Nanobody design against an Arm DNA-binding domain

The target was an Arm DNA-binding domain-containing protein from Bacteroidota, possibly just one domain of it. Its sequence: MLEKSFGLLYYLKQTKNQKNENRYIYLRITVDGERREISTKRQWISDQWNAQLGRTTGISEEAKELHSYLDLVSVKVYRAKTKLLEDNKPVTAENIKDVLIGKDEKKFHHGSISTS

The binder was a 122-residue nanobody (VHH), which started as: DVQLVESGGGSVQAGGSLRLSCAASGRTSGIEIMAWFRQAPGKEREFVVAIDLSDGFTSYADSVKGRFTISVDNAKDTVYLQMNSLKPEDTAVYYCAALAKDEETGSFEAYWGLGTQVTVSS

Folding the sequences together gives this model.
């Protein structure tokens, strides 16, 4: 069984403006070079972001709350990876993303009678 | 909103045991993950353990495997952390955390308790 690389990075999504503004924070999941991204639906001002660490540069209560939120999202991502391993399913960025966002394989089979 | 209240912290000698509790109240039906984090003075907050409430699956940090056990009562409003064979390195403020999905926004929301102090003396 080959070991696969796995990485998480939180980053600010580029916008057309590129100016110092609030930008959405995205999570990048990387497995053996394959990447998938998910919006955290949180924003942070771009000139207060450390891109290498994927964290804010601030120590305010808002920064601490954001960091705590990102930590919990990471727990959920690691849970998704572990679940794939235990179910003998391929650990890929796409599969982790699918587990994380709750995508059902039968969503469109049940779309008319489900919540959509 | 979800409110989390920790209890059970205290002081023990190395080798001792403590049991932490985290009671959740409010809109608890959306909670998917309950977790414990800890923070020692001068250090970053670190993951300790999480439980997936949908199937009871648990994930432990390597530093606590075999010594700590997370559990949930039948109502799933309270999680417990049984801490055995405690070491001075386990000294920290322990925070309960919950990750819930907000059905209106579709995003995850995190909730934190205020923490409970655990002190392990040699």
């Amino acid at each position: 069984m080959l070991e696969k690389s796995f990485g998480l990075l939180y980053y600010l999504k580029q916008t057309k403006n590129q100016k110092n503004e609030n930008r959405y924070i995205y999570l990048r999941i990387t497995v053996d070079g394959e990447r998938r991204e998910i919006s955290t639906k949180r924003q942070w001002i771009s000139d207060q972001w450390n891109a290498q660490l994927g964290r804010t540069t601030g120590i305010s209560e808002e920064a601490k709350e954001l960091h705590s939120y990102l930590d919990l999202v990471s727990v959920k991502v690691y849970r998704a990876k572990t679940k794939l391993l235990e179910d003998n399913k391929p650990v890929t960025a796409e599969n982790i993303k699918d587990v994380l966002i709750g995508k059902d394989e039968k969503k469109f089979h049940h779309g008319s009678i489900s919540t959509s | 909103d979800v409110q989390l209240v920790e209890s059970g912290g205290g002081s023990v000698q190395a080798g001792g045991s403590l049991r932490l509790s985290c009671a959740a109240s409010g809109r608890t039906s959306g909670i998917e993950i309950m977790a414990w984090f800890r923070q020692a003075p001068g250090k970053e907050r670190e993951f300790v353990v999480a439980i997936d409430l949908s199937d009871g699956f648990t994930s432990y940090a390597d530093s606590v495997k075999g010594r700590f056990t997370i559990s949930v009562d039948n109502a799933k409003d309270t999680v417990y952390l049984q801490m055995n064979s405690l070491k001075p390195e386990d000294t920290a403020v322990y925070y309960c955390a919950a990750l819930a999905k907000d059905e209106e926004t579709g995003s995850f929301e995190a909730y934190w308790g205020l923490g409970t102090q655990v002190t392990v003396s040699s």

The site was mainly a helical surface, running from target K64 to E86 and taking in L100 and I101, beside a strand and loop spanning I38 to R42. Numbering is sequential along each chain and follows no antibody scheme. All structures and effects were computed, and none was measured by experiment.

At the start, binder F37, A97, L99, A110 and W112 surrounded target L72. Binder E32, D52, D55 and E109 formed salt bridges to target K76, R79 and R42. Each candidate was built on the best design so far, the incumbent, and compared with it.

Candidate 1. The predicted effect of E32->Y with S107->Y was much weaker binding. Binder E32, in CDR1, had formed a salt bridge with target K76, while S107, in CDR3, only grazed target K41 and R42. The candidate could not be placed reliably on the target. Lost charge pairing or added bulk could have been responsible, and the incumbent stayed.

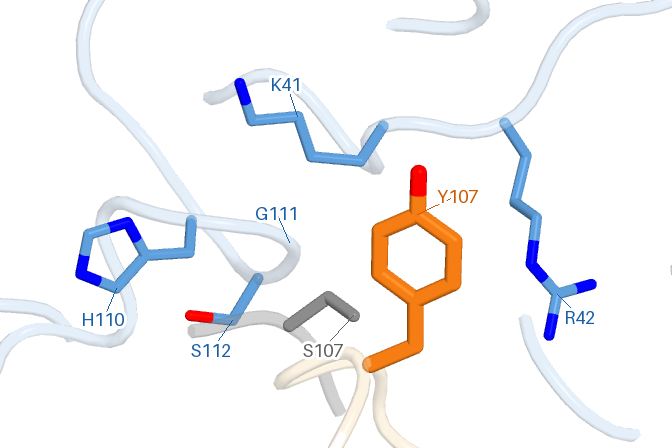
S107->Y near target K41 and R42, with the old side chain in gray, the new one in orange and target residues in blue. Only one of the repeated predictions is pictured each time, with dashes for its possible hydrogen bonds; the text goes by what most predictions agree on, which may be fewer bonds.

Candidate 2. Upon A35->T and K101->V, the complex was predicted to form less readily. Binder A35 (CDR1) had lightly brushed target L72, and binder K101 (CDR3) had done the same with target I101. No dependable arrangement emerged for the candidate, and such faint contacts did not explain why. Neither replacement was kept.

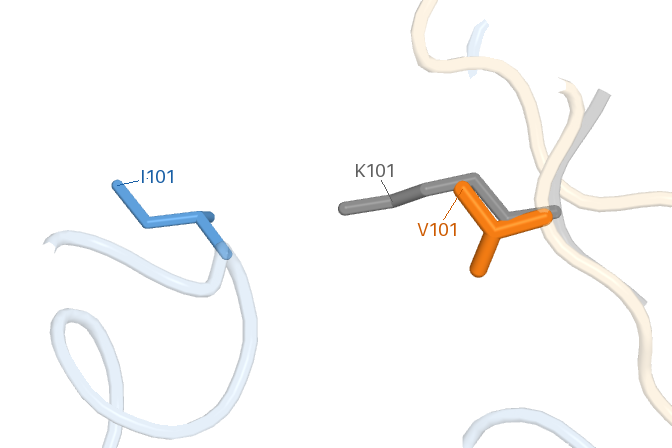
K101->V beside target I101, with the candidate overlaid on the incumbent's pose.

Candidate 3. The F57->I and G106->L changes together seemed to do little to predicted binding. In CDR2, F57 had rested against target R79, T82 and E86, whereas the smaller isoleucine reached only R79 as the binder moved. In CDR3, G106 had skimmed target K41, and leucine found no lasting partner. The reduced contact carried no evident cost, but the incumbent was retained.

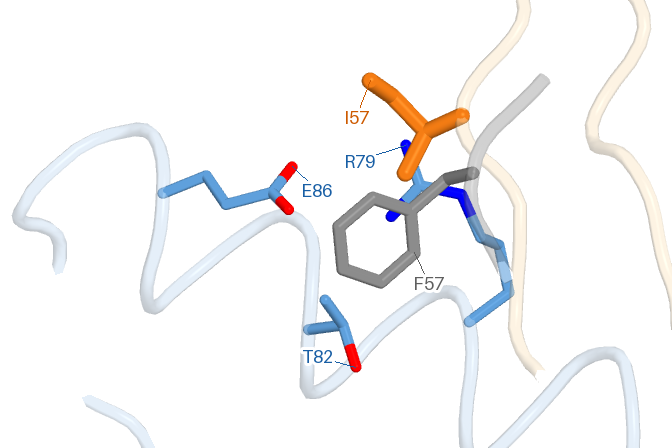
F57->I with target R79, T82 and E86.

Candidate 4. For L99->I, predicted binding was lower. Binder L99, in CDR3, had lain against target L72 and K76, and with isoleucine the model of the complex became uncertain. The two side chains are equally large and similarly hydrophobic but branch at different carbons, which suggested that shape mattered here. Leucine stayed.

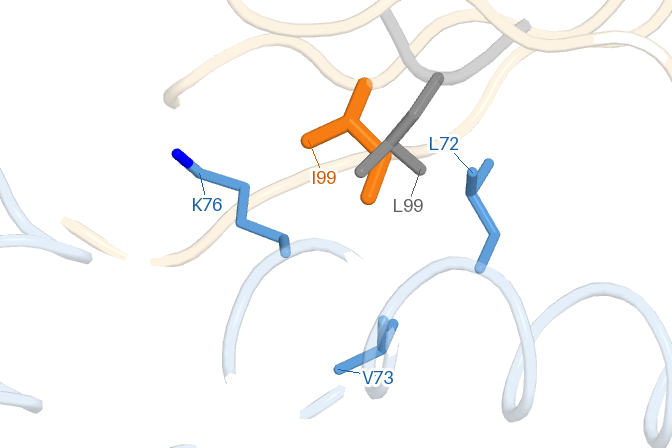
L99->I with target L72, V73 and K76.

Candidate 5. L99->V with G106->Y was predicted to render the binder far less potent at binding the target. No trustworthy complex was obtained. Valine, which branches next to the backbone like isoleucine, may have fitted poorly against target L72 and K76. Tyrosine also put a large ring where a flexible glycine had bordered target K41. The two effects could not be separated, and both replacements were dropped.

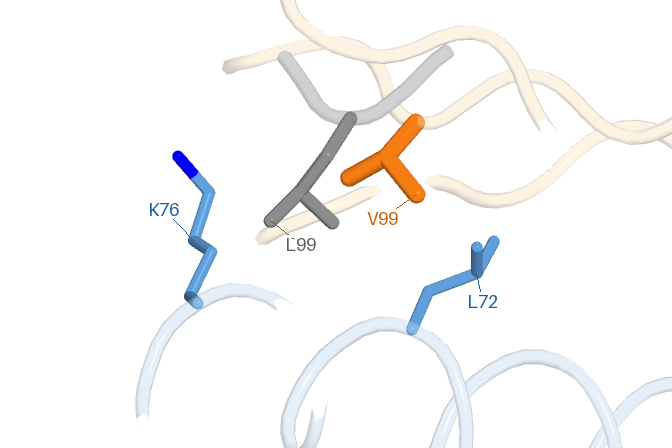
L99->V with target L72 and K76.

Candidate 6. The expected effect of A50->L with L99->Y was weaker binding. Binder A50, in CDR2, had made marginal contact with target V75, close to where L99 met target L72 and K76. Both replacements added volume facing the helix, so crowding was plausible, although the modelled placement was too doubtful to show it. The incumbent was unchanged.

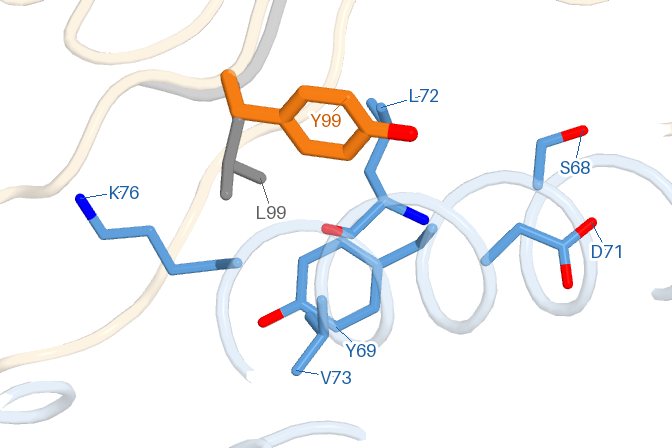
L99->Y near target Y69, L72 and K76, with the candidate overlaid on the incumbent's pose.

Candidate 7. Upon F108->L and Y111->L, both in CDR3, the complex was expected to form less readily. Binder F108 had made backbone hydrogen bonds to target R42 and Y69, with its ring against Y69 and K76. Binder Y111 had no regular target partner, though it may have supported the loop. The candidate did not settle convincingly on the target and was discarded, with neither replacement singled out as the cause.

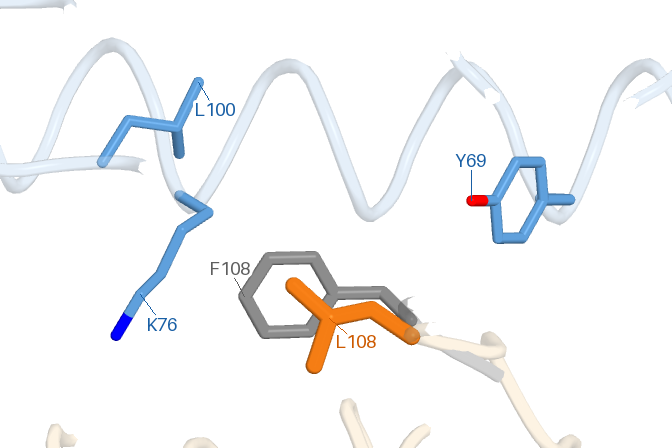
F108->L near target Y69, K76 and L100, with the candidate overlaid on the incumbent's pose.

Candidate 8. The T105->H and Y111->N changes, both in CDR3, seemed to leave predicted binding about level. Histidine gave up the backbone hydrogen bond that T105 had made to target K41, and binder position 111 stayed out of regular contact. Neither that bond nor the tyrosine ring appeared essential. The incumbent remained.

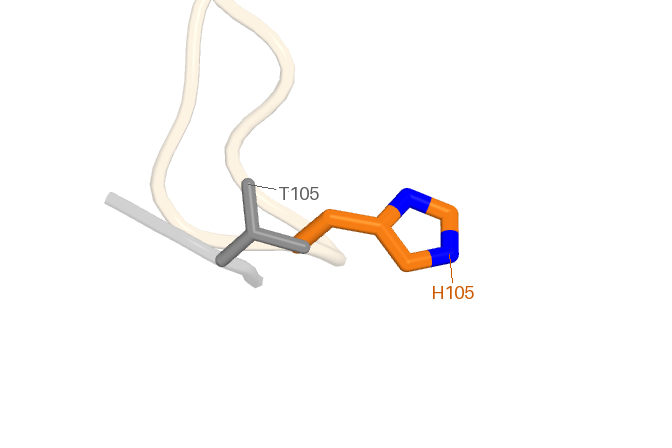
T105->H, with no target residue close enough to be drawn.

Candidate 9. For I33->F, computed binding was lower. Binder I33, in CDR1, had leaned on target K76, and with phenylalanine the binder's position could no longer be predicted with confidence. A rigid ring may have been too large for the space beside the helix. Isoleucine was kept.

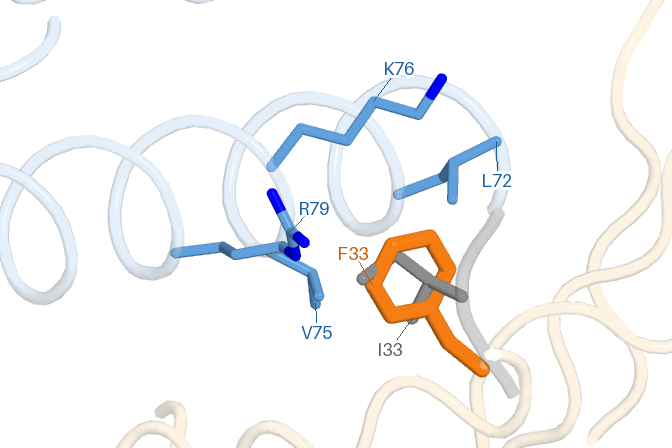
I33->F with target L72, V75, K76 and R79.

Candidate 10. F57->W was predicted to render the binder more potent at binding the target. Phenylalanine had touched target R79, T82 and E86. With the binder somewhat repositioned, tryptophan still lay against R79 and now formed a hydrogen bond to T82. Indole offers a broad face to arginine and an NH donor that phenylalanine and isoleucine lack, which may explain the gain. This candidate became the incumbent.

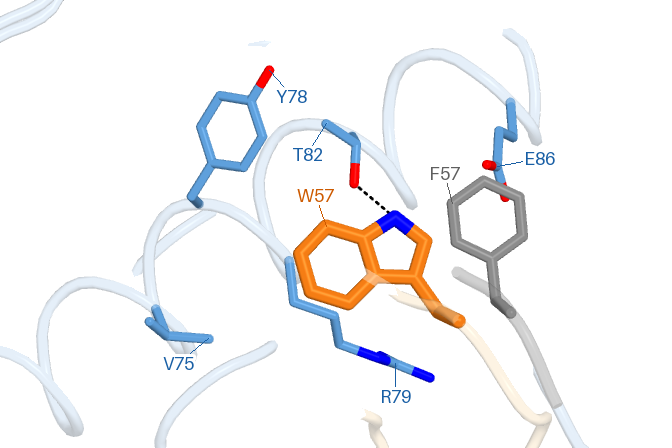
F57->W with target Y78, R79, T82 and E86.

Candidate 11. The predicted effect of D52->E, in CDR2, was stronger binding. In the incumbent, D52 formed salt bridges with target K76 and R79. After the binder adjusted its position, glutamate paired with target K76 and K103 while still resting against R79. Its extra methylene may have given the same negative charge better reach among these basic residues. The replacement was carried forward.

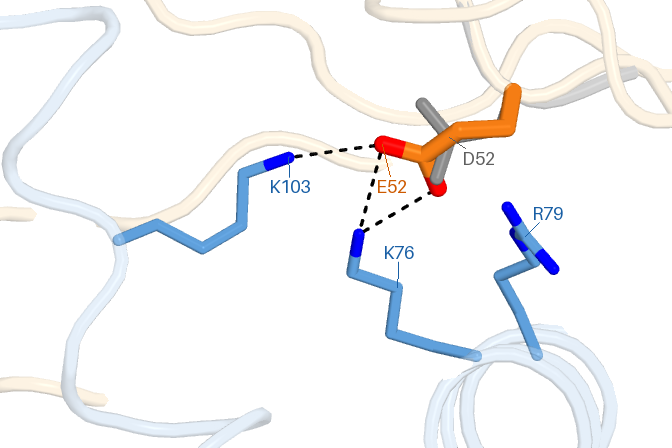
D52->E with target K76, R79 and K103.

Candidate 12. Upon F108->Y, the modelled complex formed less readily. Binder F108 had been nestled against target Y69, K76 and L100. Tyrosine lost those contacts and the backbone hydrogen bond to Y69, keeping the one to target R42. As the binder moved, its W57 gained contact with target T82, but its E32, F37 and E52 lost their close fit with target K76, S68 and R79, respectively. The added hydroxyl probably suited this largely nonpolar pocket poorly, and it was not kept.

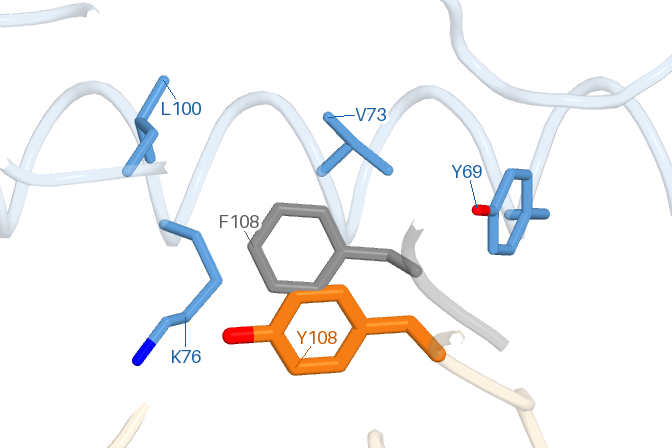
F108->Y with target Y69, V73, K76 and L100.

Candidate 13. The K101->W and S107->A changes together seemed to help predicted binding. Binder K101 had hydrogen-bonded to the backbone of target L100, whereas tryptophan lay against target I101. Alanine kept serine's contact with target K41. In the altered orientation, binder F108 reached target V73 and binder W112 left target L72. Covering the hydrophobic I101 was a plausible benefit, but neither replacement was tested alone. Both entered the incumbent.

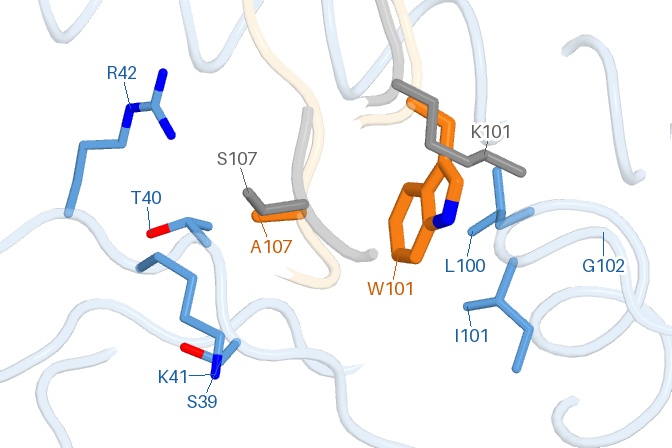
K101->W and S107->A with target K41, R42, L100 and I101.

Candidate 14. For L53->I with T105->N, predicted binding was about steady. Binder L53, in CDR2, had only grazed target S114, and isoleucine made no persistent contact. Binder T105 was by now only loosely touching target K41, and N105 restored a backbone hydrogen bond to it. As in candidate 8, that bond seemed to count for little. The incumbent stood.

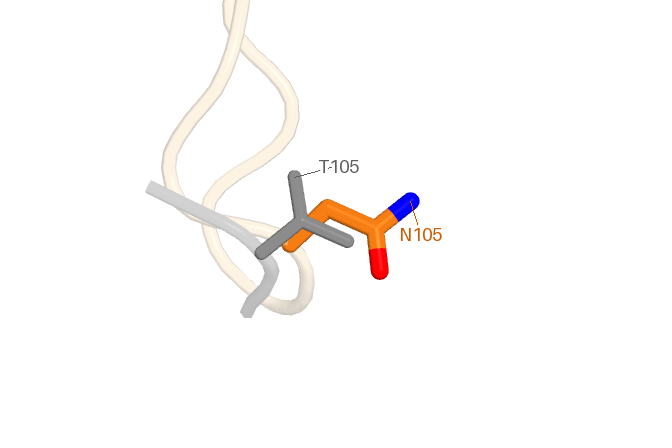
T105->N, with no target residue near enough to be shown.

Candidate 15. L99->P with F108->I was predicted to render the binder more potent at binding the target. Proline kept leucine's contacts with target L72 and K76 but not V73. Isoleucine kept phenylalanine's contacts with target V73 and K76 and the backbone hydrogen bond to Y69, giving up the bond to R42 and the packing with Y69 and L100. The binder also reoriented: its I33 reached target R79, its E44 reached target H67, its E32 came away from target K76, and its E52 traded a salt bridge with K76 for one with R79. Proline, unlike the other residues tried at 99, may have stiffened CDR3 in a useful shape, but the gain could be credited only to the pair. Both were adopted.

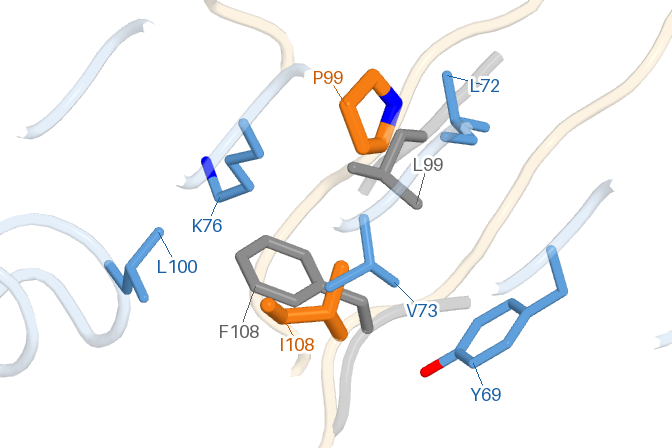
L99->P and F108->I with target Y69, L72, V73, K76 and L100.

Candidate 16. The computed effect of I108->L was binding neither stronger nor weaker. Leucine preserved the contacts with target V73 and K76 and the backbone hydrogen bond to Y69, and it also reached target I38. Binder F37 gained contact with target V75, while binder E109 lost its salt bridge to target R42, so gains and losses may have cancelled. Leucine was tolerated here, unlike in candidate 7, where it came with Y111->L in a different loop sequence. Isoleucine stayed.

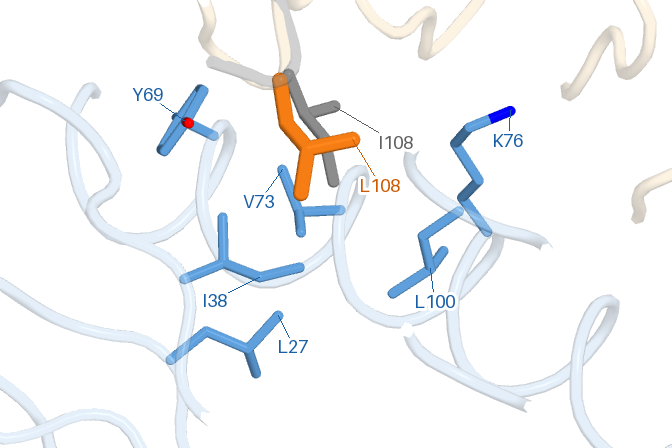
I108->L with target I38, Y69, V73 and K76.

Candidate 17. Upon E52->D, the complex was predicted to form about as readily. Binder E52 had formed salt bridges with target R79 and K83, and aspartate held on to R79 alone. Binder E32 took over K83, which may have compensated. Binder F37 also gained target V75, and binder E44 lost target K64. Glutamate's advantage in candidate 11 thus appeared to depend on its surroundings. The incumbent kept E52.

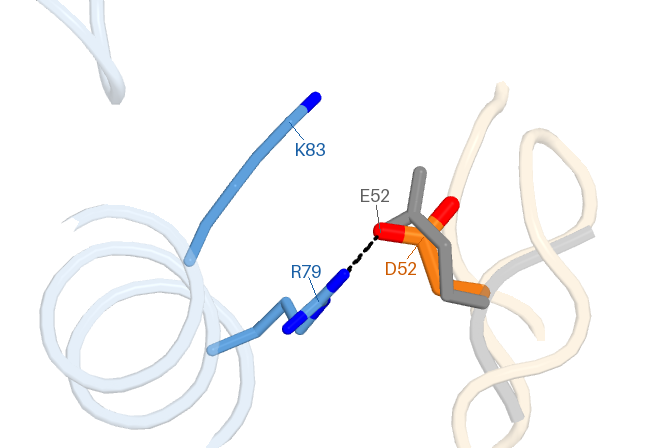
E52->D with target R79 and K83.

Candidate 18. The A97->F change seemed to hurt predicted binding severely. Binder A97, at the base of CDR3, had sat directly against target L72, and no credible complex was modelled with phenylalanine. A methyl group probably filled the available room, leaving none for a ring. The replacement was rejected.

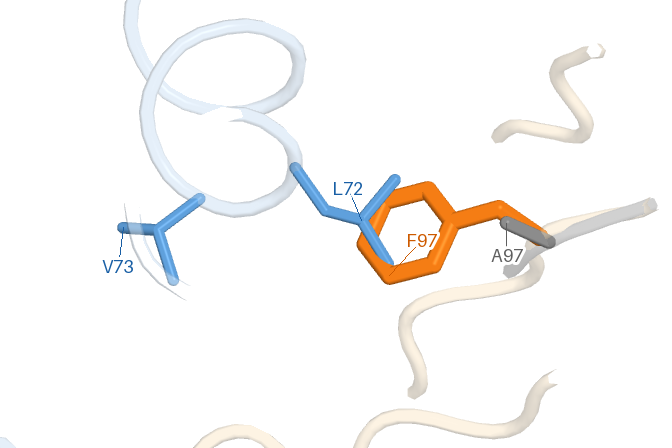
A97->F near target L72 and V73, with the candidate overlaid on the incumbent's pose.

The best design overall was candidate 15, which carried D52->E, F57->W, L99->P, K101->W, S107->A and F108->I. It was predicted to bind far better than the starting design, with a confidently modelled interface. Its sequence: DVQLVESGGGSVQAGGSLRLSCAASGRTSGIEIMAWFRQAPGKEREFVVAIELSDGWTSYADSVKGRFTISVDNAKDTVYLQMNSLKPEDTAVYYCAAPAWDEETGAIEAYWGLGTQVTVSS

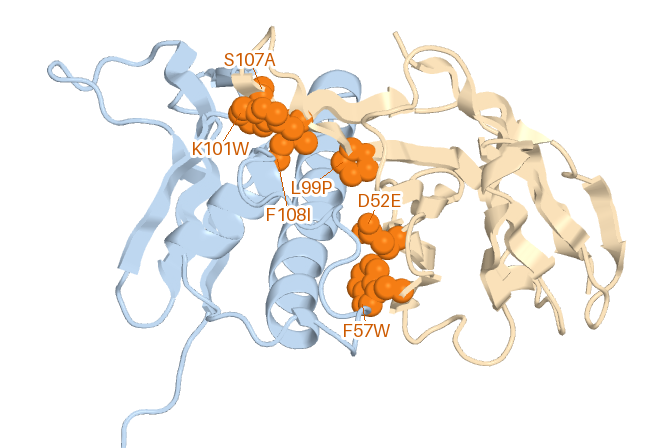
The final complex, with the target in pale blue, the binder in pale orange and side chains that differ from the start as orange spheres.

Against this target, the predictions favored a close nonpolar fit around the helix bearing L72, V73, V75 and the aliphatic part of K76. The binder supplied this with aromatic framework residues F37, F47 and W112, a small alanine at 97, isoleucine at 33, and proline at 99 paired with isoleucine or leucine at 108. The backbone at 108 also hydrogen-bonded to target Y69.

Around that core, they favored acidic side chains facing basic ones, with binder 52 and 55 at target R79 and binder E109 at target R42, although these pairings were not tested one by one. Tryptophan suited binder 57, where it finally lay against target Y78 and R79. Tryptophan at binder 101, covering target I101, was favored together with alanine at 107. Binder 53, 105 and 111 appeared to contribute little directly.

The predictions argued against phenylalanine at binder 33 and especially 97, isoleucine at 99 and tyrosine at 108. Valine or tyrosine at 99 also fared poorly, though each was tried only in combination with another replacement. Large rings were accepted best at the rim of the site, while the center favored compact, closely fitting side chains.